# Editing a nanobody against HisH

The surface this nanobody covers is mainly a helix near the target's C-terminus, mixing acidic, polar and hydrophobic side chains, plus a charged patch alongside it. The target is HisH, a subunit of bacterial imidazole glycerol phosphate synthase.

Target sequence: MNSVSPPIGILRYNAGNIGSVQRALARLDIPVQVIETPDQLQDVSGLIFPGAGAANAAMRDLRERGLIESIRSFQKPFLGLCLGMQLLFDFSEEGTTECLGILKGKVKSLPENVIRPHMGWNRLSTGGYAYFVHSYICEPDDPGVITQTVQYGSPICAGVRQKNFFGVQWHPEKSAEAGDQFLLSFAQLCK

Starting nanobody: QVQLVESGGGLVQPGGSLRLSCVASGFDVSSYVMNWFRQAPGKEREFVAGVAWFGDITYYADSVKGRFTVSRDDAKNTVYLQMNSLKPEDTGVYYCKRPKSSNTPPLWGQGTQVTVSS

Here is the predicted structure of the unmutated complex.
């Protein structure tokens, strides 16, 4: 039984490697619980989806676990990381994948005039540096959902928010102080 | 050298208002989550309010929601707590805190006394 408030759930699926996210939250003294099924969502104060792997494989696994509708209807704070941000949208060119459709827009490959993947440290529009490793970018239909951008050939979407759904293209668990402050800010919302 | 210095406490009647300030030195408040805690006599410190690193997001304990407002002035490197409709239960020492991060210990201010009494 958790002591003060319910833990933040970390969503795991077959290809997921959640160890780095778990360790980052542990270093910040943020209680977490690994989530694999819809039933476990009742016991958490918020949810982090550290997406990894290909979009089509991730969506297939979420569907097989019965998590699609549970995520769509989730009312507490939700944070998608990297692929987890991308899956919030309608469609991804990666594997020609229909995604969660929570945010309007699509996910497209980075333009050919830049190196793919975008890999390394880069400066966020909100200040600070964050670690990126990705080959696809989110293109929201509504620019009002964009919370952060990053310059990589052109301005690309690095963060989004609509209602209780947040997403970042970068990896807070690998982004040192900026990552720590972002995770602390998200945890504060889950209280 | 980093530090947090609270001010603005005092004696006030029930229903009154106070504005607390927390001035930071040695780091920029705009880059950190910043929290207010309080400690009543004989009690443990309890969370009161916080402001997120970005997104203009604030959070409040249920006991102060609707009465207190936390804010930040980056130009003055200061975090504020506006306390309205004060009750005797709000009495205590109020502390500003920068929470710990992976390689940084938590930072507390010295505290400022708030007393709500007739």
């Amino acid at each position: 039984m958790n002591s003060v408030s319910p833990p933040i759930g970390i969503l795991r699926y077959n290809a997921g490697n959640i160890g780095s996210v778990q360790r980052a939250l542990a270093r910040l003294d943020i209680p977490v619980q690994v989530i694999e099924t819809p039933d476990q969502l009742q016991d958490v104060s918020g949810l982090i989806f550290p997406g990894a792997g290909a979009a089509n494989a991730a969506m297939r696994d979420l569907r097989e676990r019965g998590l699609i509708e549970s995520i769509r209807s989730f009312q507490k704070p939700f944070l998608g990381l990297c692929l987890g941000m991308q899956l919030l949208f309608d469609f991804s060119e990666e594997g020609t994948t229909e995604c969660l459709g929570i945010l309007k827009g699509k996910v497209k490959s980075l333009p050919e005039n830049v190196i793919r993947p975008h890999m390394g440290w880069n400066r966020l529009s909100t200040g600070g540096y964050a670690y990126f490793v990705h080959s696809y970018i989110c293109e929201p239909d509504d620019p009002g959902v964009i919370t952060q951008t990053v310059q990589y050939g052109s301005p690309i979407c690095a963060g989004v928010r609509q209602k209780n759904f947040f997403g970042v293209q970068w990896h807070p668990e690998k982004s040192a102080e900026a990552g720590d402050q972002f995770l602390l800010s998200f945890a504060q919302l889950c209280k | 050298q980093v530090q947090l210095v609270e001010s603005g406490g005092g004696l006030v009647q029930p229903g009154g208002s106070l504005r607390l300030s927390c001035v930071a030195s040695g780091f920029d408040v705009s880059s950190y989550v910043m929290n207010w805690f309080r400690q009543a006599p004989g009690k443990e410190r309890e969370f009161v309010a916080g402001v997120a690193w970005f997104g203009d997001i604030t959070y409040y304990a249920d006991s102060v929601k609707g009465r207190f407002t936390v804010s930040r002035d980056d130009a003055k490197n200061t975090v504020y707590l506006q306390m309205n409709s004060l009750k005797p239960e709000d009495t205590g020492v109020y502390y500003c805190k920068r929470p710990k991060s992976s390689n940084t210990p938590p930072l507390w201010g010295q505290g400022t006394q708030v007393t709500v009494s007739s």

All structures and binding outcomes here are computed, not measured. Numbering runs sequentially along each chain, without an antibody scheme. Each round edits the incumbent, the best nanobody so far, in its binding loops, CDR1 to CDR3.

1. Is the nanobody predicted to bind better with V51H+Y59Q+S102K? No, far worse. In CDR3, S102 hydrogen-bonds to target R27 and D180; lysine keeps only the backbone bond to D180 and brings positive charge near the arginine. In CDR2, Q59 bonds to the backbone of target Q188 but loses K191, while position 51 still only grazes Q188.

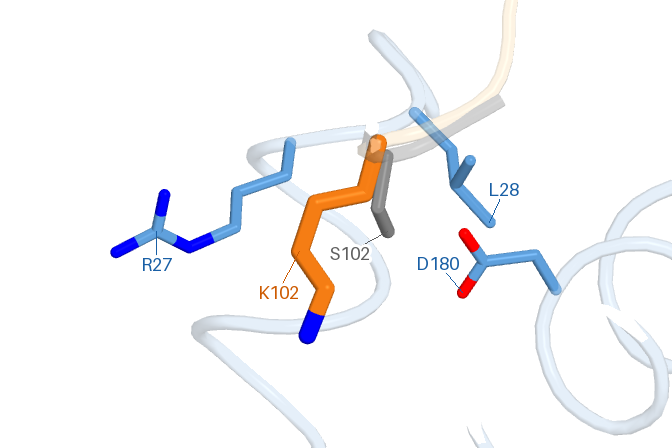
S102K, with the old side chain gray, the new one orange, and target R27, L28 and D180 blue. These views use one predicted model apiece and draw its polar contacts as dashes; the text goes by what most predictions agree on, which may be fewer bonds.

2. Could S31N+F54L+N103Y cost the binder some grip? No, the predicted grip tightens, and this becomes the incumbent. N103 has no lasting contact, whereas Y103 lies against target A176, E177 and D180. Positions 31 and 54 keep their respective target neighbours, Q181 and F182, so the new ring is a plausible contributor, though its effect is not isolated.

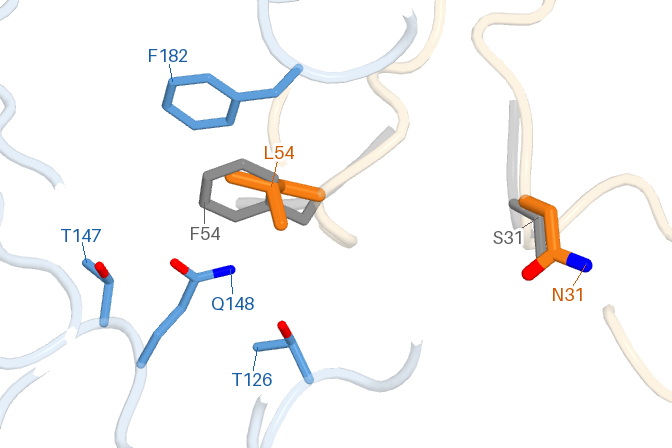
F54L and S31N, with target T126, T147, Q148 and F182.

3. Is the modelled effect of Y32F+V33L+W53V on affinity positive, negative, or null? Positive, and all three edits carry forward. In CDR1, F32 still rests on target E177 and Q181, while the longer L33 keeps L184 and trades S185 for Q188. In CDR2, V53 gives up target A178 and F182 but retains its backbone bond to S185, suggesting that tryptophan's bulk is dispensable.

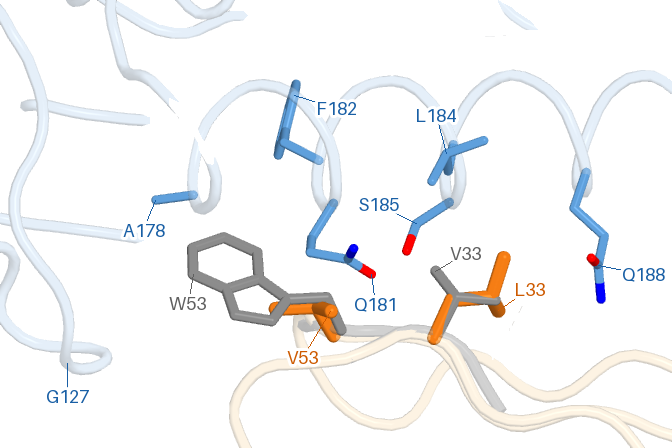
W53V and V33L, with target residues including Q181, F182, L184 and Q188.

4. How does predicted affinity change with F32L+K100R+S101N? It falls sharply, so the incumbent stays. L32 loses the ring's contact with target E177, and binder S102 no longer leans on R27. Yet R100 keeps the salt bridge to target D29, and N101 still bonds to E177. The contacts do not fully explain so large a drop.

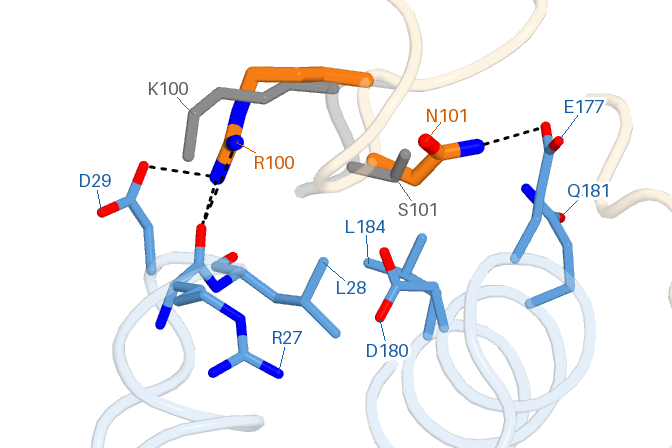
S101N and K100R, with target residues including R27, D29, E177 and D180.

5. Is L33I+K100Y+S101N expected to be favourable or unfavourable for binding? Strongly unfavourable. No reliable pose emerges, so new contacts cannot be read. In the incumbent, L33 touches target L184 and Q188, S101 bonds to E177, and K100 forms a salt bridge with D29 that neutral tyrosine cannot reproduce.

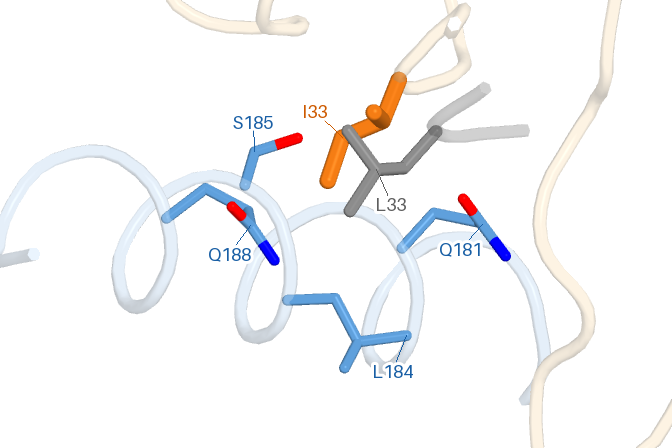
L33I, with target Q181, L184, S185 and Q188.

6. Does N35F+G50E+I57Y make a better binder in the model? No, a much worse one. F35 replaces a hydrogen bond to target Q188 with simple packing, and E50 presses on the same glutamine, possibly crowding it. Y57 exchanges target F166 for L189, and the unedited binder Y59 loses its hold on S185 and Q188.

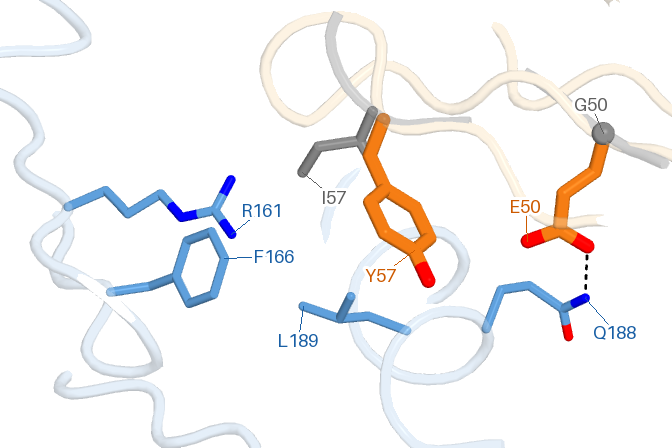
I57Y and G50E, with target R161, F166, Q188 and L189.

7. Could N35H+K100M+Y103R weaken the binder's hold? Yes, the predicted hold loosens greatly, and the nanobody cannot be placed with confidence. The edits alter three contact sites together: the hydrogen bond to target Q188, the salt bridge to D29, and the ring lying on A176, E177 and D180. Their shares cannot be separated.

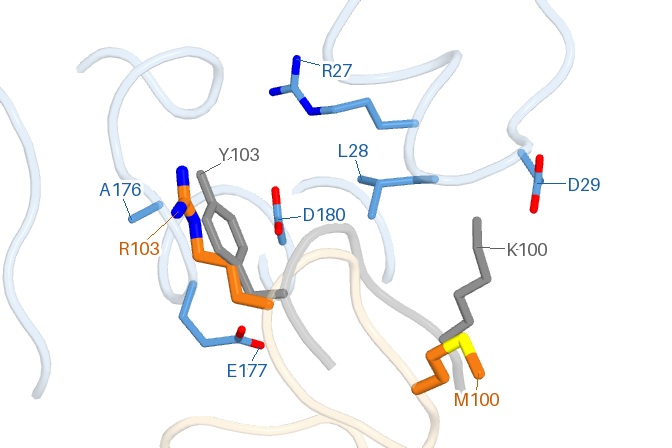
Y103R and K100M, with target residues including D29, A176, E177 and D180.

8. Does N35S+A52H+Y103N have a positive, negative, or null effect on computed affinity? Negative. The shorter S35 loses target Q188, and returning to N103 removes the tyrosine's contacts. H52 adds packing against target F182 and S185, but this and other gains nearby apparently fail to compensate.

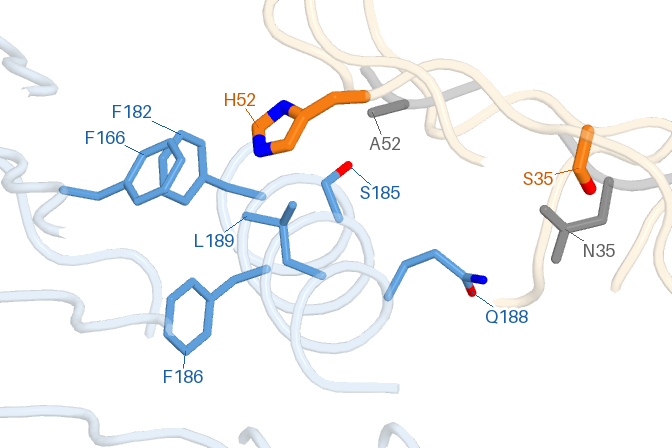
A52H and N35S, with target residues including F182, S185 and Q188.

9. What happens to predicted affinity with Y59L+K100Y+S102R? It drops steeply. L59 lacks the hydroxyl to bond with the backbone of target S185, and Y100 turns the D29 salt bridge into a hydrogen bond. R102 gains a salt bridge with target D180 but sits close to R27, where repulsion may offset the attraction.

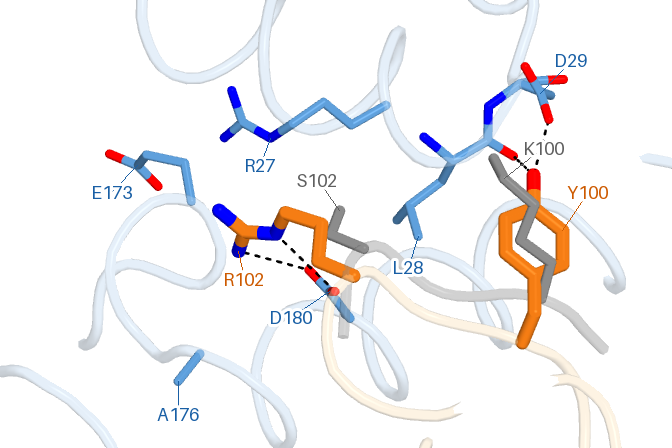
S102R and K100Y, with target residues including R27, D29 and D180.

10. Does the model find A52G+D56G+K100R favourable or unfavourable for binding? Favourable, making this the incumbent. Like lysine, R100 pairs with target D29 and bonds to the R27 backbone. G52 only brushes target S185, and G56 has no steady partner. Binder V53 gains F182, perhaps because glycines let CDR2 settle differently, but the contacts offer no clear cause.

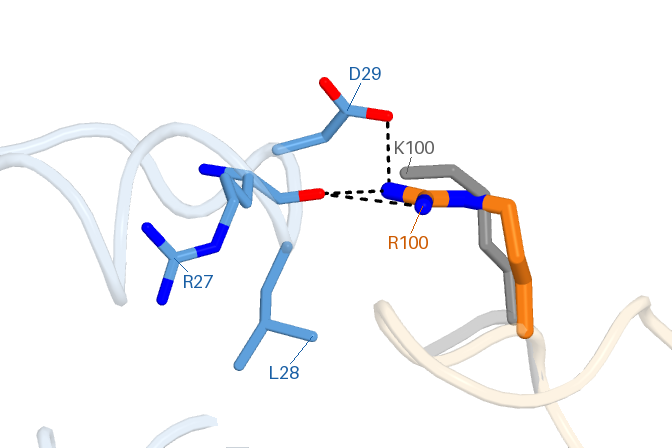
K100R, with target R27, L28 and D29.

11. Is binding predicted to improve with N35Y+V53F+L54W? No, it worsens. Y35 keeps a hydrogen bond to target Q188, F53 adds A178, and W54 adds F166. Meanwhile binder I57 loses F166 and L189, and binder L33 loses Q188. The larger rings seem to take over surface their neighbours already cover.

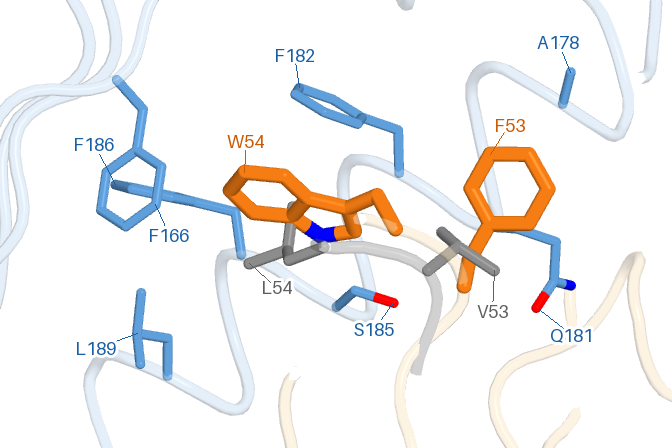
L54W and V53F, with target residues including F166, A178, F182 and F186.

12. Might L33I+L54I+S102D loosen the grip? Yes, the modelled grip is far weaker. I33 trades target Q188 for S185, while I54 keeps leucine's contacts and adds F166. D102 forms a salt bridge with target R27 but approaches the like-charged D180. This mirrors round 9, suggesting that either charge at 102 meets an unfriendly neighbour.

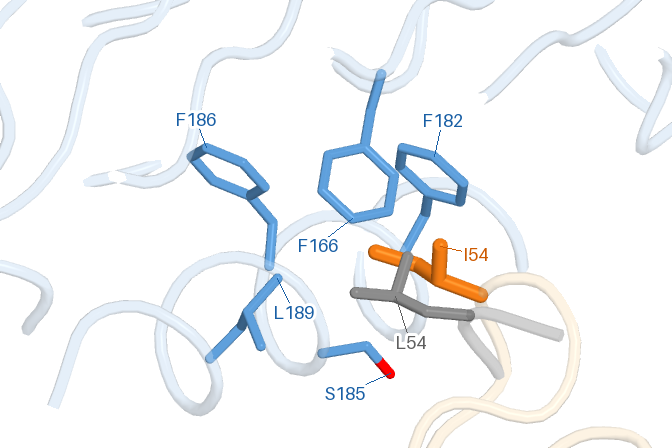
L54I, with target F166, F182, S185, F186 and L189.

13. Is the expected effect of L33P+Y59N+T104V on affinity positive, negative, or null? Strongly negative, with no trustworthy pose to inspect. Proline lacks an amide hydrogen, which could break the backbone bond from position 33 to target Q181. N59 removes a ring that covers target Q188 and L189, whereas T104 has only a glancing contact with E177 to lose.

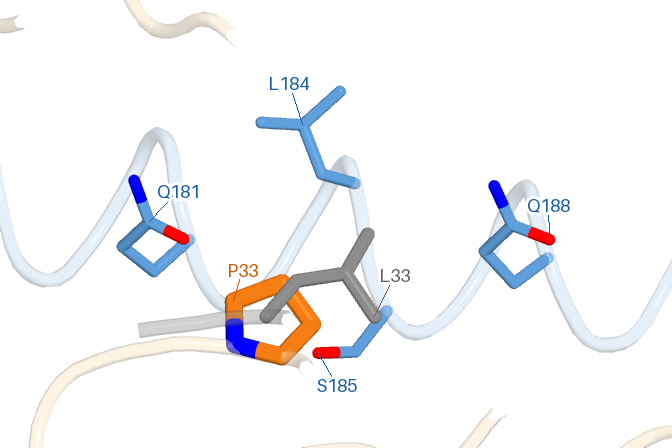
L33P, with target Q181, L184, S185 and Q188.

14. Which way does predicted affinity move with G52I+Y59N+R100N? It falls. Short, neutral N100 loses both the salt bridge to target D29 and the bond to R27. N59 bonds to target Q188 but gives up S185 and L189. I52 now touches those two residues, apparently without making up the difference.

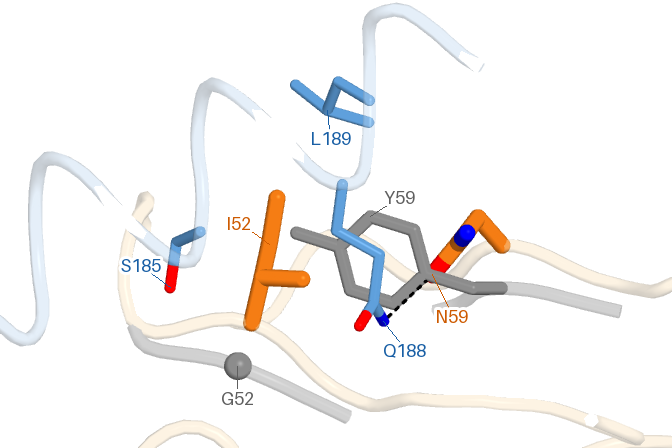
Y59N and G52I, with target S185, Q188 and L189.

15. Is V53H+I57R+S101Y favourable or unfavourable for predicted binding? Very unfavourable, and the pose is too uncertain to give contacts. In the incumbent, V53 meets target Q181 and F182, I57 meets R161, F166 and L189, and S101 sits by E177 and D180. Repulsion between binder R57 and target R161 is one possibility, and crowding by Y101 another.

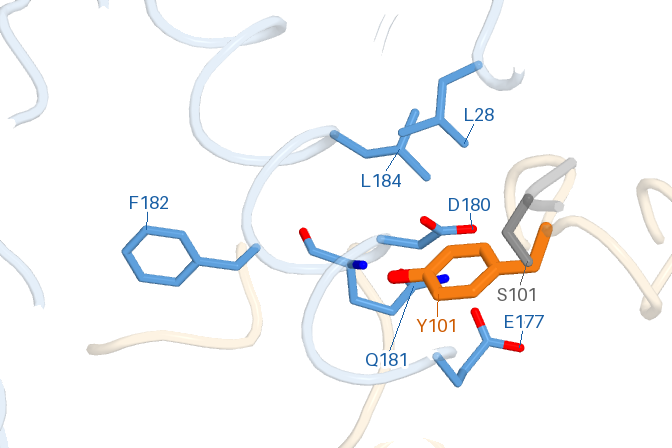
S101Y laid onto the earlier design's pose, with target residues including E177, D180 and Q181.

16. Should we expect better binding with L33F+Y59L+S101G? No, the prediction is far worse. G101 loses the hydrogen bond to target E177, L59 loses the one to S185, and F33 spreads across more of the helix. The pose shifts, and binder N35 and V53 lose their hydrogen bonds too. Added packing seems a poor substitute.

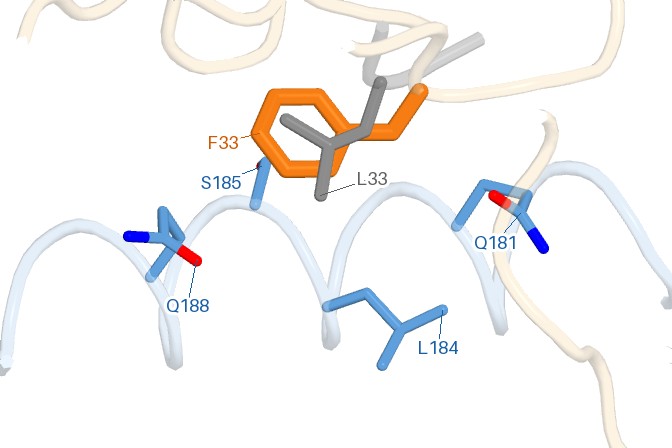
L33F, with target Q181, L184, S185 and Q188.

17. Could V53T+S101R+Y103K cost the nanobody its close hold? Yes, the computed grip loosens markedly. R101 makes a salt bridge with target E177, but K103 finds no stable partner, and T53 bonds to A178 and F182 instead of S185. The nanobody shifts, and its F32 leaves E177 and Q181. Matching the acidic patch with positive charge appears insufficient.

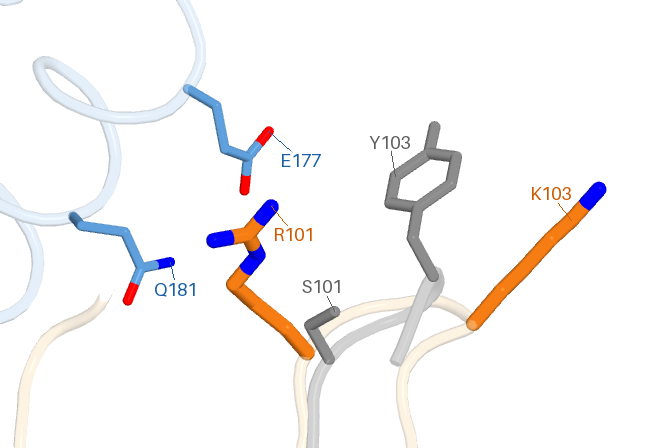
S101R and Y103K, with the old binder laid onto the new pose beside target E177 and Q181.

The best design overall is the incumbent from round 10, predicted to bind far better than the start. It carries S31N+F54L+N103Y, Y32F+V33L+W53V and A52G+D56G+K100R, and its interface is modelled with confidence.

Final nanobody: QVQLVESGGGLVQPGGSLRLSCVASGFDVSNFLMNWFRQAPGKEREFVAGVGVLGGITYYADSVKGRFTVSRDDAKNTVYLQMNSLKPEDTGVYYCKRPRSSYTPPLWGQGTQVTVSS

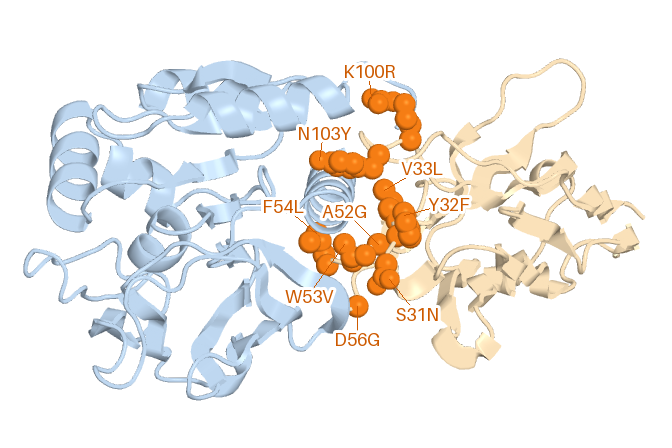
The final complex, with the target pale blue, the binder pale orange, and side chains that differ from the start as orange spheres.

What does this target want from a binder? Since the edits come in groups, each preference is an inference. Along the helix, the predictions favor a ring at binder position 32 against target E177 and Q181, followed by moderately sized aliphatic side chains: L33 on L184 and Q188, V53 and L54 around F182, and I57 on F166 and L189. Hydrogen bonds accompany this packing, from binder N35 to Q188, Y59 to the S185 backbone, and the backbones of 33 and 53 to Q181 and S185.

In CDR3, the predictions favor a long positive side chain at 100 for target D29, small hydrogen-bonding serines at 101 and 102 for E177 and D180, and tyrosine at 103 over A176, E177 and D180. They argue against neutralizing 100, placing either charge at 102, replacing S101, Y59 or Y103, and crowding the helix with extra rings.